A helical minibinder against an actinomycete Zn-ribbon OB-fold protein

The binder covered a largely nonpolar surface of its target, a Zn-ribbon domain-containing OB-fold protein from Actinomycetes. This surface comprised several strands, a loop bearing aromatic side chains, and the leucines and prolines near the amino terminus. The 68-residue binder met it mainly with its first and third helices.

Target sequence: MLLDDHPELMPPMTEANRPYWEGCNANELRLQCCSDCATWRFPESPICPNCLGSRSEWLAVSGEATVFSWVVMHQKYFAAVADQAPYLVAMVRLAEGPMMVTTLDIDPADLSIDQPVSLAFRRATATQQIPMFTAVSR

Starting binder sequence: NKEDEEDLREFLRALKRAGRIMSKQMKKQGKESEKLKEFEKAVEEFEKDLSEEKALEAIRQLFRFMYQ

The two are predicted to dock like this:
């Protein structure tokens, strides 16, 4: 497990983002969708960035996204990631609109801007999954 | 040792590049992020003190930004 030996690297769950983390363990990426104007947002916020409404629902996104930009990390600085270098820190745009920073399970040599990617999950600790993105399979 | 120090410097360079890319794109979209600012601060502290402790803190702040 990527973070089993380093649980301190996991961000804290809060009441405001609990549905996001619960969704990850259910293999869903749940984001806020404004109940008034249907704008999707990430990270969580009490106020819609488009219409300023305060009502929202937590809904699963499609899992479709495109690669916006990335950085290849070549460094092996502690044991938990030593055998995963190089790895990618990427910004993706979800089909629903929001941008996310995430990891990609794609060979950097095969990667291109605007490449379609799809949502997957990986175990970060014994009790928590995190989202990641992979190449669109056939 | 010398190999470990160069590894930390290379990681610092990658983190600085990631921060610049993310900051530039958020500014173009008219967005600001306190968690991005916290990550950038952790990278500055890592630059000032090239140690595993500071590297770990920088990656922790990156994860907090990524999964905010």
């Amino acid at each position: 497990m990527l973070l089993d030996d380093h649980p301190e690297l996991m961000p804290p769950m809060t009441e405001a983002n609990r549905p996001y983390w619960e969704g990850c363990n259910a293999n869903e990426l749940r984001l806020q969708c404004c109940s008034d104007c249907a704008t999707w947002r990430f990270p969580e916020s009490p106020i819609c960035p488009n219409c300023l409404g305060s009502r929202s629902e937590w809904l699963a996104v499609s899992g479709e996204a495109t690669v916006f930009s990335w950085v290849v990390m070549h460094q092996k600085y502690f044991a938990a990631v030593a055998d995963q270098a190089p790895y990618l820190v990427a910004m993706v745009r979800l089909a629903e609109g929001p941008m996310m920073v995430t990891t990609l399970d794609i060979d950097p040599a095969d990667l291109s801007i605007d490449q379609p990617v799809s949502l997957a999950f990986r175990r970060a600790t014994a009790t928590q999954q995190i989202p990641m993105f992979t190449a669109v399979s056939r | 040792n010398k190999e470990d120090e160069e590894d930390l410097r290379e990681f610092l360079r990658a983190l600085k590049r990631a921060g610049r890319i993310m900051s530039k794109q958020m500014k173009k979209q008219g967005k600001e992020s306190e968690k991005l600012k916290e990550f950038e601060k952790a990278v500055e502290e890592f630059e000032k003190d090239l140690s595993e402790e500071k590297a770990l803190e920088a990656i922790r702040q990156l994860f907090r930004f990524m999964y905010q």

All structures and changes in binding described here came from computation, not experiment. Each variant was made from the running best, initially the starting design, and compared with it.

1. The first variant changed binder Leu15 to Gln and Tyr67 to Ile. The leucine had rested on target Met73, and the tyrosine on target Pro11, Trp21 and Ile130. Predicted affinity was lower, and no reliable binding arrangement emerged. Either added polarity beside the methionine or loss of the broad ring could have been responsible.

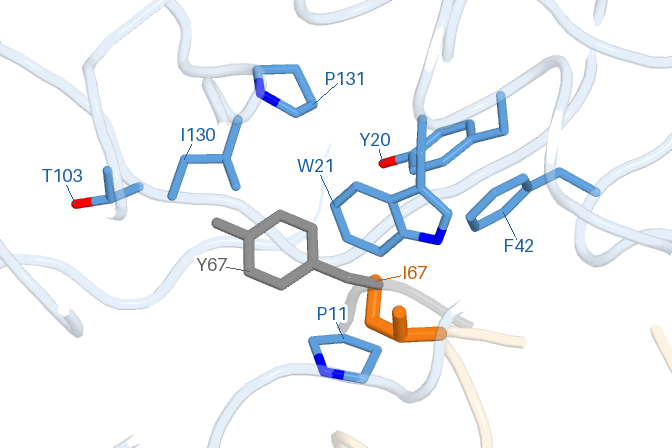
Tyr67 to Ile near target Pro11, Trp21 and Ile130, with the old side chain gray, the new one orange and target residues blue. Dashes in these pictures mark polar contacts in a single prediction; a bond that most other predictions lack is treated as absent in the text.

2. Binder Ala14, which lay against target Met73, became Ser. Predicted affinity was essentially unchanged. The binder was placed differently, however, with the serine touching target Phe68 and hydrogen-bonding to Ser69. The substitution was not kept.

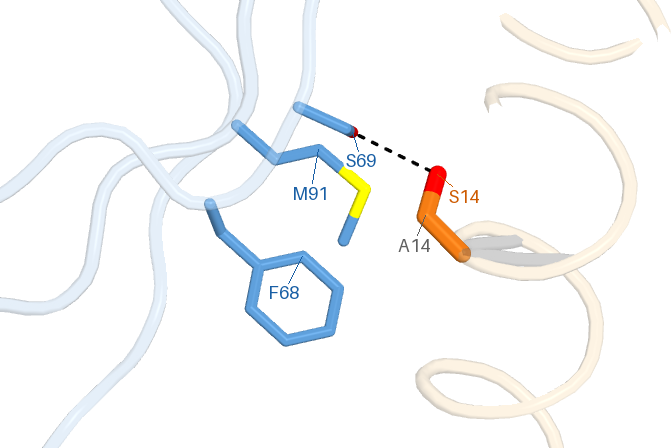
Ala14 to Ser near target Phe68, Ser69 and Met91, with the old binder overlaid on the new pose.

3. Binder Ile21 to Val was paired with Phe63 to Leu. The isoleucine had grazed target Ser69, Trp70 and Val71, while the phenylalanine covered target Leu3 and Leu9. Predicted affinity stayed about level. The valine settled on target Val71 and the leucine retained Leu9, suggesting that somewhat smaller hydrophobic groups could serve. Neither was retained.

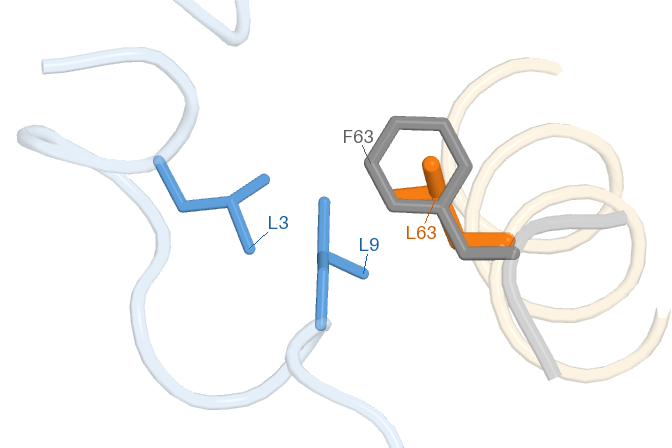
Phe63 to Leu beside target Leu3 and Leu9.

4. Binder Met22, lying on target Met91 and Val101, became Phe, and Glu52, at the fringe of target Tyr77, became Val. This variant had lower predicted affinity and could not be positioned with confidence. A rigid ring may have fitted the strands less readily than flexible methionine, although the lost glutamate could also have mattered.

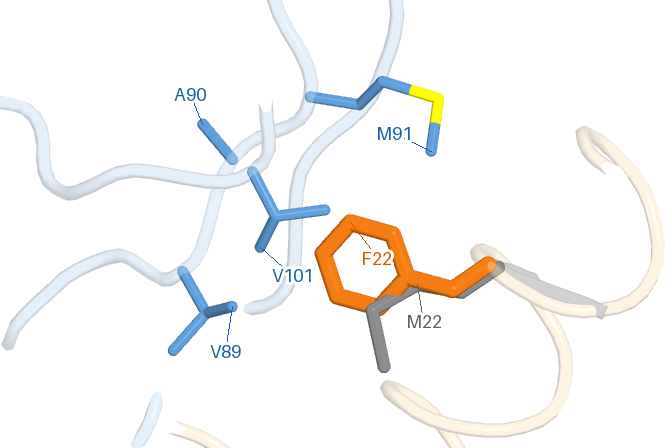
Met22 to Phe near target Val89, Met91 and Val101, with the variant overlaid on the earlier pose.

5. Binder Tyr67 to Ile was tried again, now with Met66 to Val. The tyrosine had spanned target Pro11, Trp21 and Ile130, and the methionine had reached target Val101 and Thr102. Predicted affinity was again lower, without a dependable model of the complex. Suspicion fell on the recurring isoleucine, but it was never tested alone.

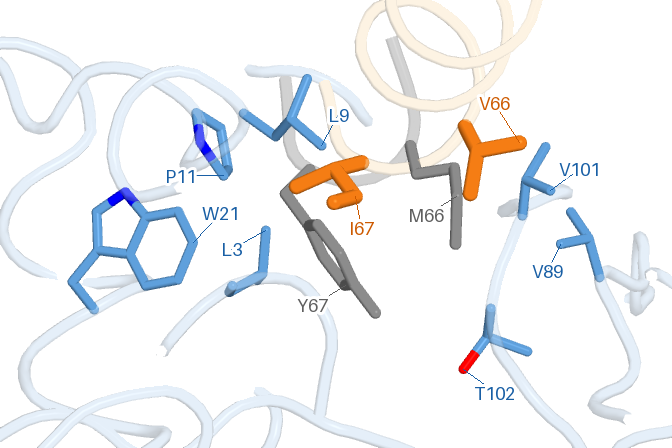
Tyr67 to Ile and Met66 to Val near target Pro11, Trp21, Val101 and Thr102.

6. The binder's terminal Gln68, only lightly touching target Asn17, Phe42, Pro43 and Glu44, became Ile. Little changed in predicted affinity. The isoleucine leaned on target Asn17, a polar partner that presumably offered scant reward for hydrophobicity. The starting design remained the running best.

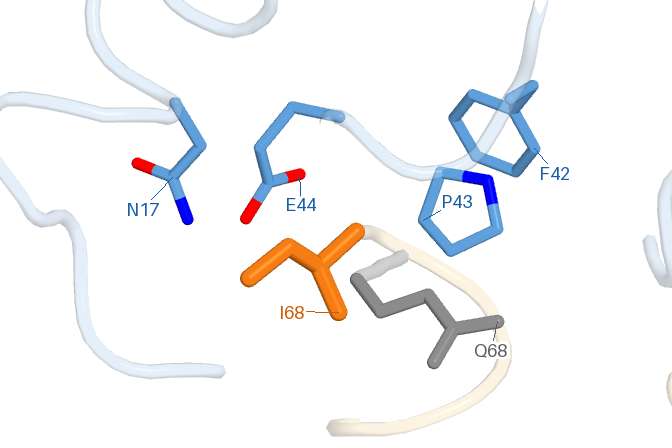
Gln68 to Ile near target Asn17, Phe42, Pro43 and Glu44.

7. Binder Ala14, on target Met73, was next changed to Asp. Predicted affinity was higher, and this variant became the running best. The aspartate preserved that contact and hydrogen-bonded to the backbone of target His74 and Gln75. A carboxylate is well suited to accepting bonds from loop amides, which probably explained a gain that serine had not delivered. Elsewhere, binder Glu52 formed a hydrogen bond with target Tyr77.

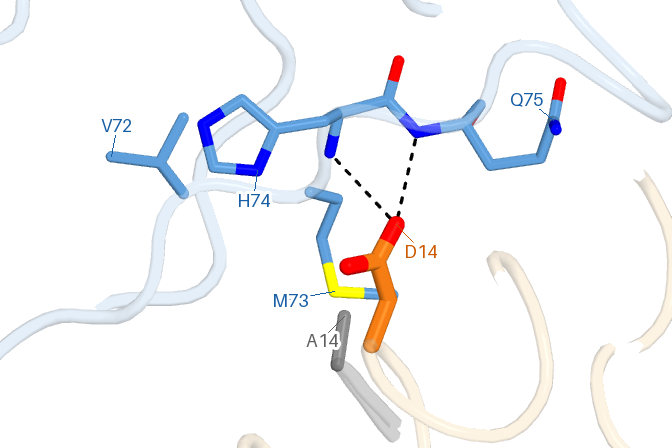
Ala14 to Asp beside target Met73, His74 and Gln75.

8. Binder Ile59 to Leu accompanied Gln68 to Phe. The isoleucine had bridged target Leu9 and Phe78; the glutamine had touched target Pro43 and made a backbone hydrogen bond with Asn17. The pair left predicted affinity much the same and was set aside. Leucine kept both partners, as might be expected of an isomer, while the phenylalanine merely brushed target Pro11 and Trp21.

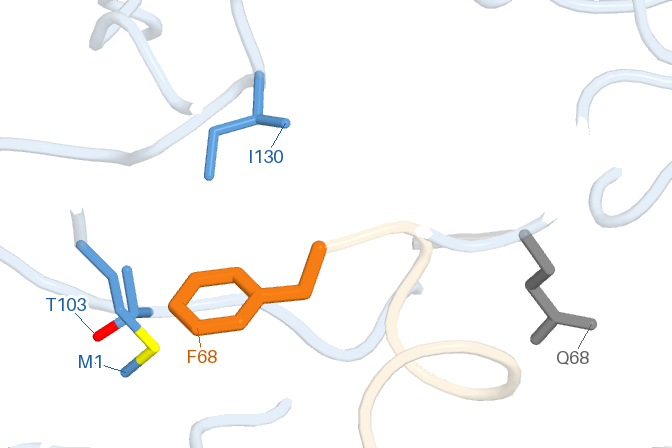
Gln68 to Phe with target Met1, Thr103 and Ile130, the old binder overlaid on the new pose.

9. Binder Lys31, a loop residue without a persistent target partner, became Asn, and Arg64, resting on target Pro11, became His. Predicted affinity was higher, and both substitutions entered the running best. The histidine stayed on the proline and added a hydrogen bond to the backbone of target Met10. Since the asparagine also lacked steady contacts, the histidine was the likelier contributor, though the two were not separated.

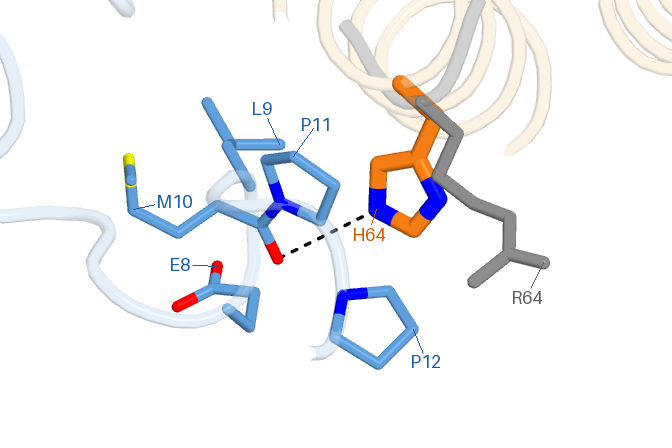
Arg64 to His beside target Met10, Pro11 and Pro12.

10. This variant changed binder Met22 to Ala and Lys28 to Gly. The methionine had contacted target Val101, and the lysine had skimmed target Phe68. There was no appreciable change in predicted affinity, and the running best stood. Alanine scarcely reached the valine and glycine had no steady partner, so the original contacts were perhaps dispensable, or offset by new ones such as binder Ile21 on target Met91.

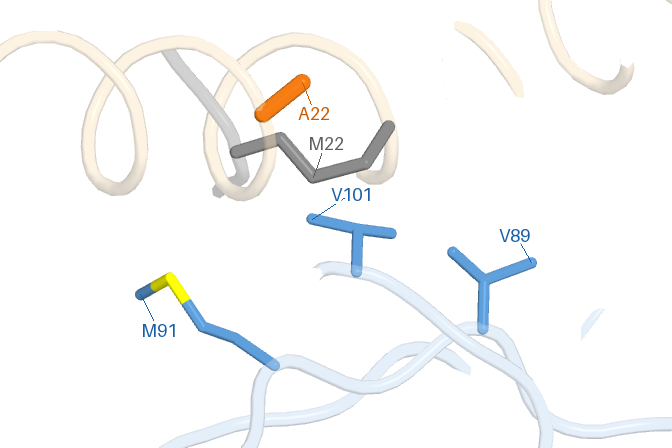
Met22 to Ala near target Val89, Met91 and Val101.

11. Binder Met22, on target Val101, became Tyr, while Phe63, against target Leu3, Leu9 and Phe78, became Val. Predicted affinity was lower. The tyrosine touched target Val89, Met91 and Val101 and bonded to the Val89 backbone, but the valine kept only target Leu3, and binder His64 lost its bond to target Met10. Valine may have been too short where leucine had sufficed; alternatively, a ring at position 22 was costly despite its contacts.

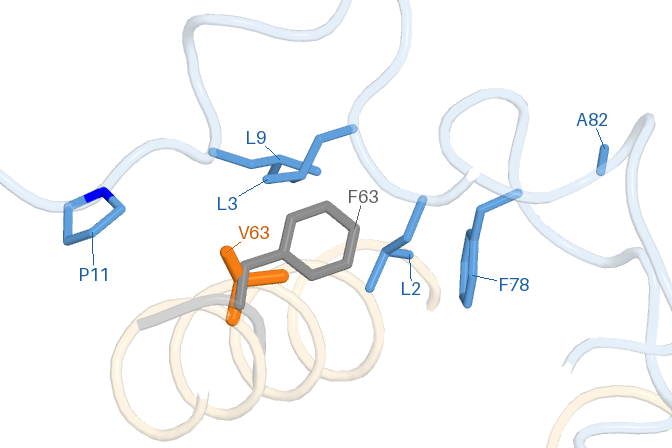
Phe63 to Val near target Leu3, Leu9 and Phe78.

12. Binder Phe11 to Lys was combined with Ile59 to Val. The phenylalanine had lain over target Met73 and Gln75, and the isoleucine between target Leu9 and Phe78. The result was lower predicted affinity. The lysine lay instead along target Tyr77 and Phe78, and the valine no longer reached Leu9. Both substitutions reduced nonpolar bulk, plausibly weakening the packing around the loop.

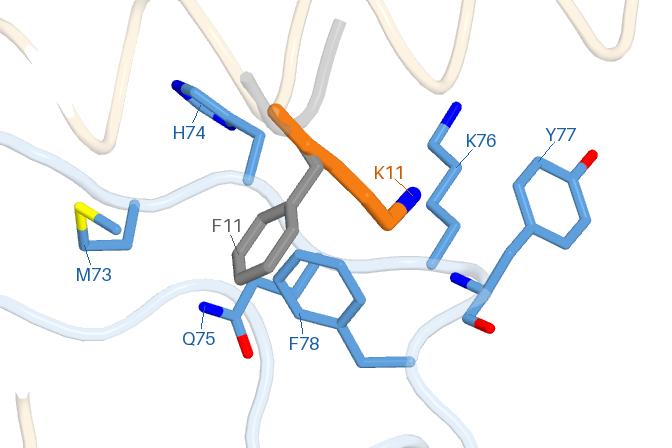
Phe11 to Lys near target Met73, Gln75, Tyr77 and Phe78.

13. Binder His64 became Phe and Met66 became Asn. The histidine had touched target Pro11 and bonded to the Met10 backbone; the methionine had contacted target Val89, Val101, Thr102 and Thr103. Predicted affinity was far lower. The binder shifted, and its Phe63 left target Leu3 and Leu9. The new phenylalanine covered target Met10, Pro11 and Pro12 without the hydrogen bond, while the asparagine bonded to the target Val101 backbone, apparently poor compensation for the lost packing.

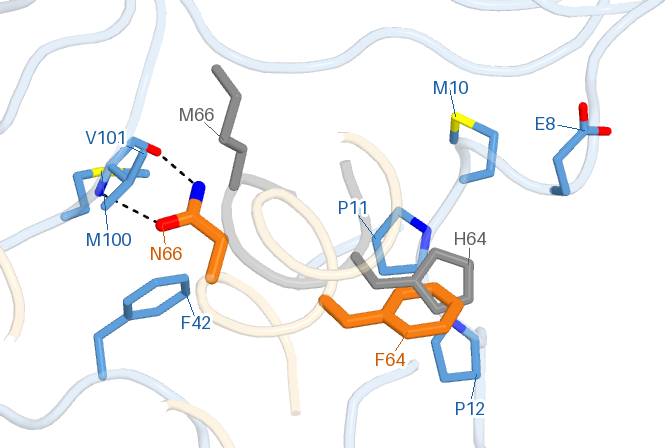
His64 to Phe and Met66 to Asn near target Met10, Pro11, Pro12 and Val101.

14. Binder Met66, on target Val89, Val101, Thr102 and Thr103, was changed alone to Phe. Predicted affinity proved lower. The ring kept the first three partners and exchanged Thr103 for target Pro86, so the contacts offered no clear explanation. Together with the valine and asparagine variants, this suggested a preference for a long, flexible, nonpolar chain.

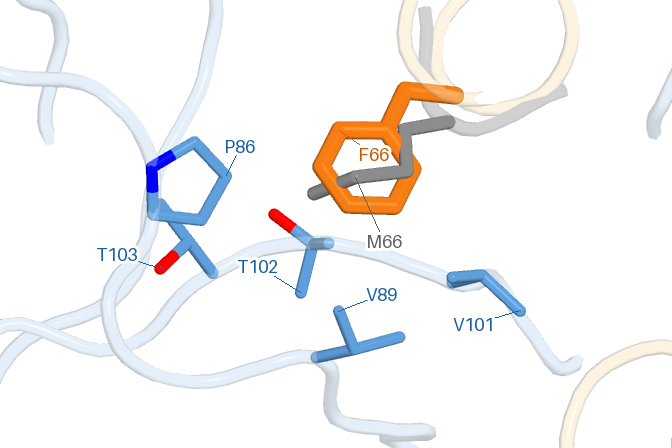
Met66 to Phe near target Pro86, Val89, Val101 and Thr102.

15. Binder Ile21, on target Trp70 and Val71, became Met, and Gln29, in slight contact with target Met99, became Glu. Predicted affinity was far higher, making this variant the running best. The methionine stretched across two strands, touching target Ser69, Trp70, Val71, Val89, Ala90 and Met91, and the glutamate formed a salt bridge with target Arg93. Broader hydrophobic burial and charge pairing could both have contributed, in unknown shares.

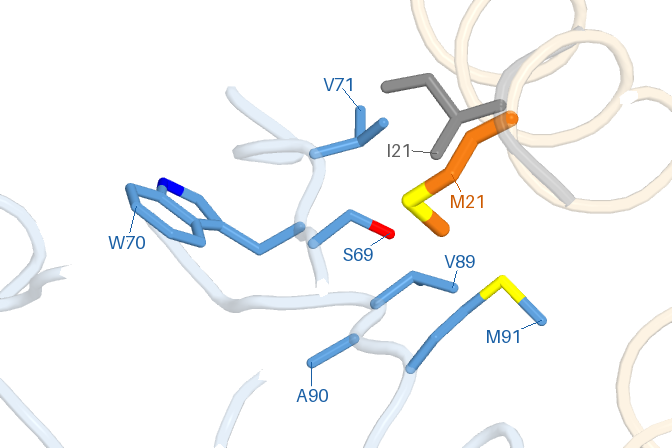
Ile21 to Met against target Ser69 to Val71 and Val89 to Met91.

16. Binder Met21 to Ser was joined by Tyr67 to Arg. The methionine had spanned those two strands, and the tyrosine had rested on target Trp21, Ile130 and Pro131. Far lower predicted affinity followed. Serine hardly met target Ser69 and Val71. Arginine retained target Trp21 and Ile130 and bonded to the Leu9 backbone, but brought its positive charge near target Arg122. Lost burial and repulsion were both plausible causes.

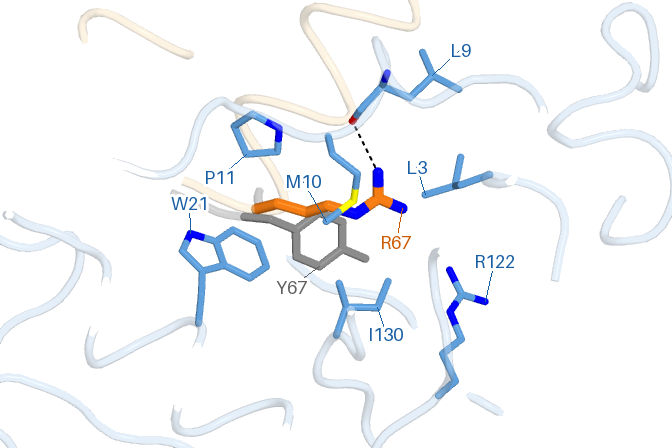
Tyr67 to Arg near target Leu9, Trp21, Arg122 and Ile130.

17. Binder Phe65, which lay against target Val101, was shortened to Ala. Predicted affinity was lower. The methyl group only just reached the valine, implying that the ring had supplied useful nonpolar cover.

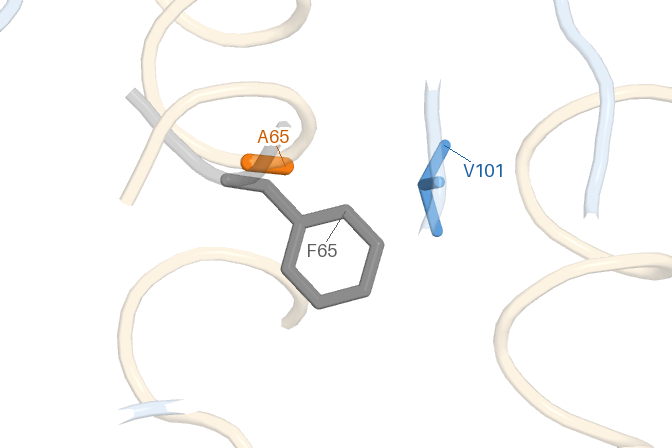
Phe65 to Ala beside target Val101.

The best design overall was variant 15, carrying Ala14 to Asp, Ile21 to Met, Gln29 to Glu, Lys31 to Asn and Arg64 to His. Its predicted affinity was far higher than that of the starting design, and its interface was modelled with confidence.

Final binder sequence: NKEDEEDLREFLRDLKRAGRMMSKQMKKEGNESEKLKEFEKAVEEFEKDLSEEKALEAIRQLFHFMYQ

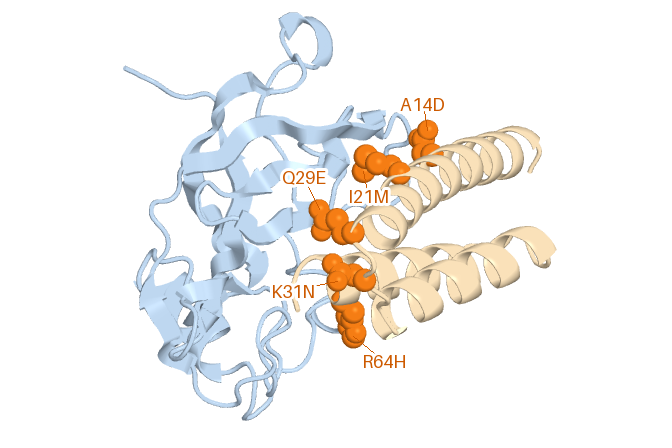
The final complex, with the target pale blue, the binder pale orange and the side chains that differ from the start as orange spheres.

The predictions favored a broad hydrophobic interface with a few well-placed polar groups. Single substitutions supported binder Asp14 beside the backbone of target His74, flexible Met66 on target Val101 and Thr102, and bulky Phe65 on Val101. Paired substitutions pointed, less certainly, to binder Met21 across the target strands, Glu29 opposite target Arg93, His64 on target Pro11, and Tyr67 against target Trp21 and Ile130. They also favored keeping binder Phe11 and Leu15 over target Met73, and side chains of at least leucine's size at binder positions 59 and 63, near target Leu9.

Binder position 68 tolerated varied side chains, and position 22 accepted alanine, although both variants with a ring at 22 had lower predicted affinity. The models argued against that added bulk, against a ring at 66, against shrinking the main hydrophobic contacts or making them polar, and against positive charge near target Arg122.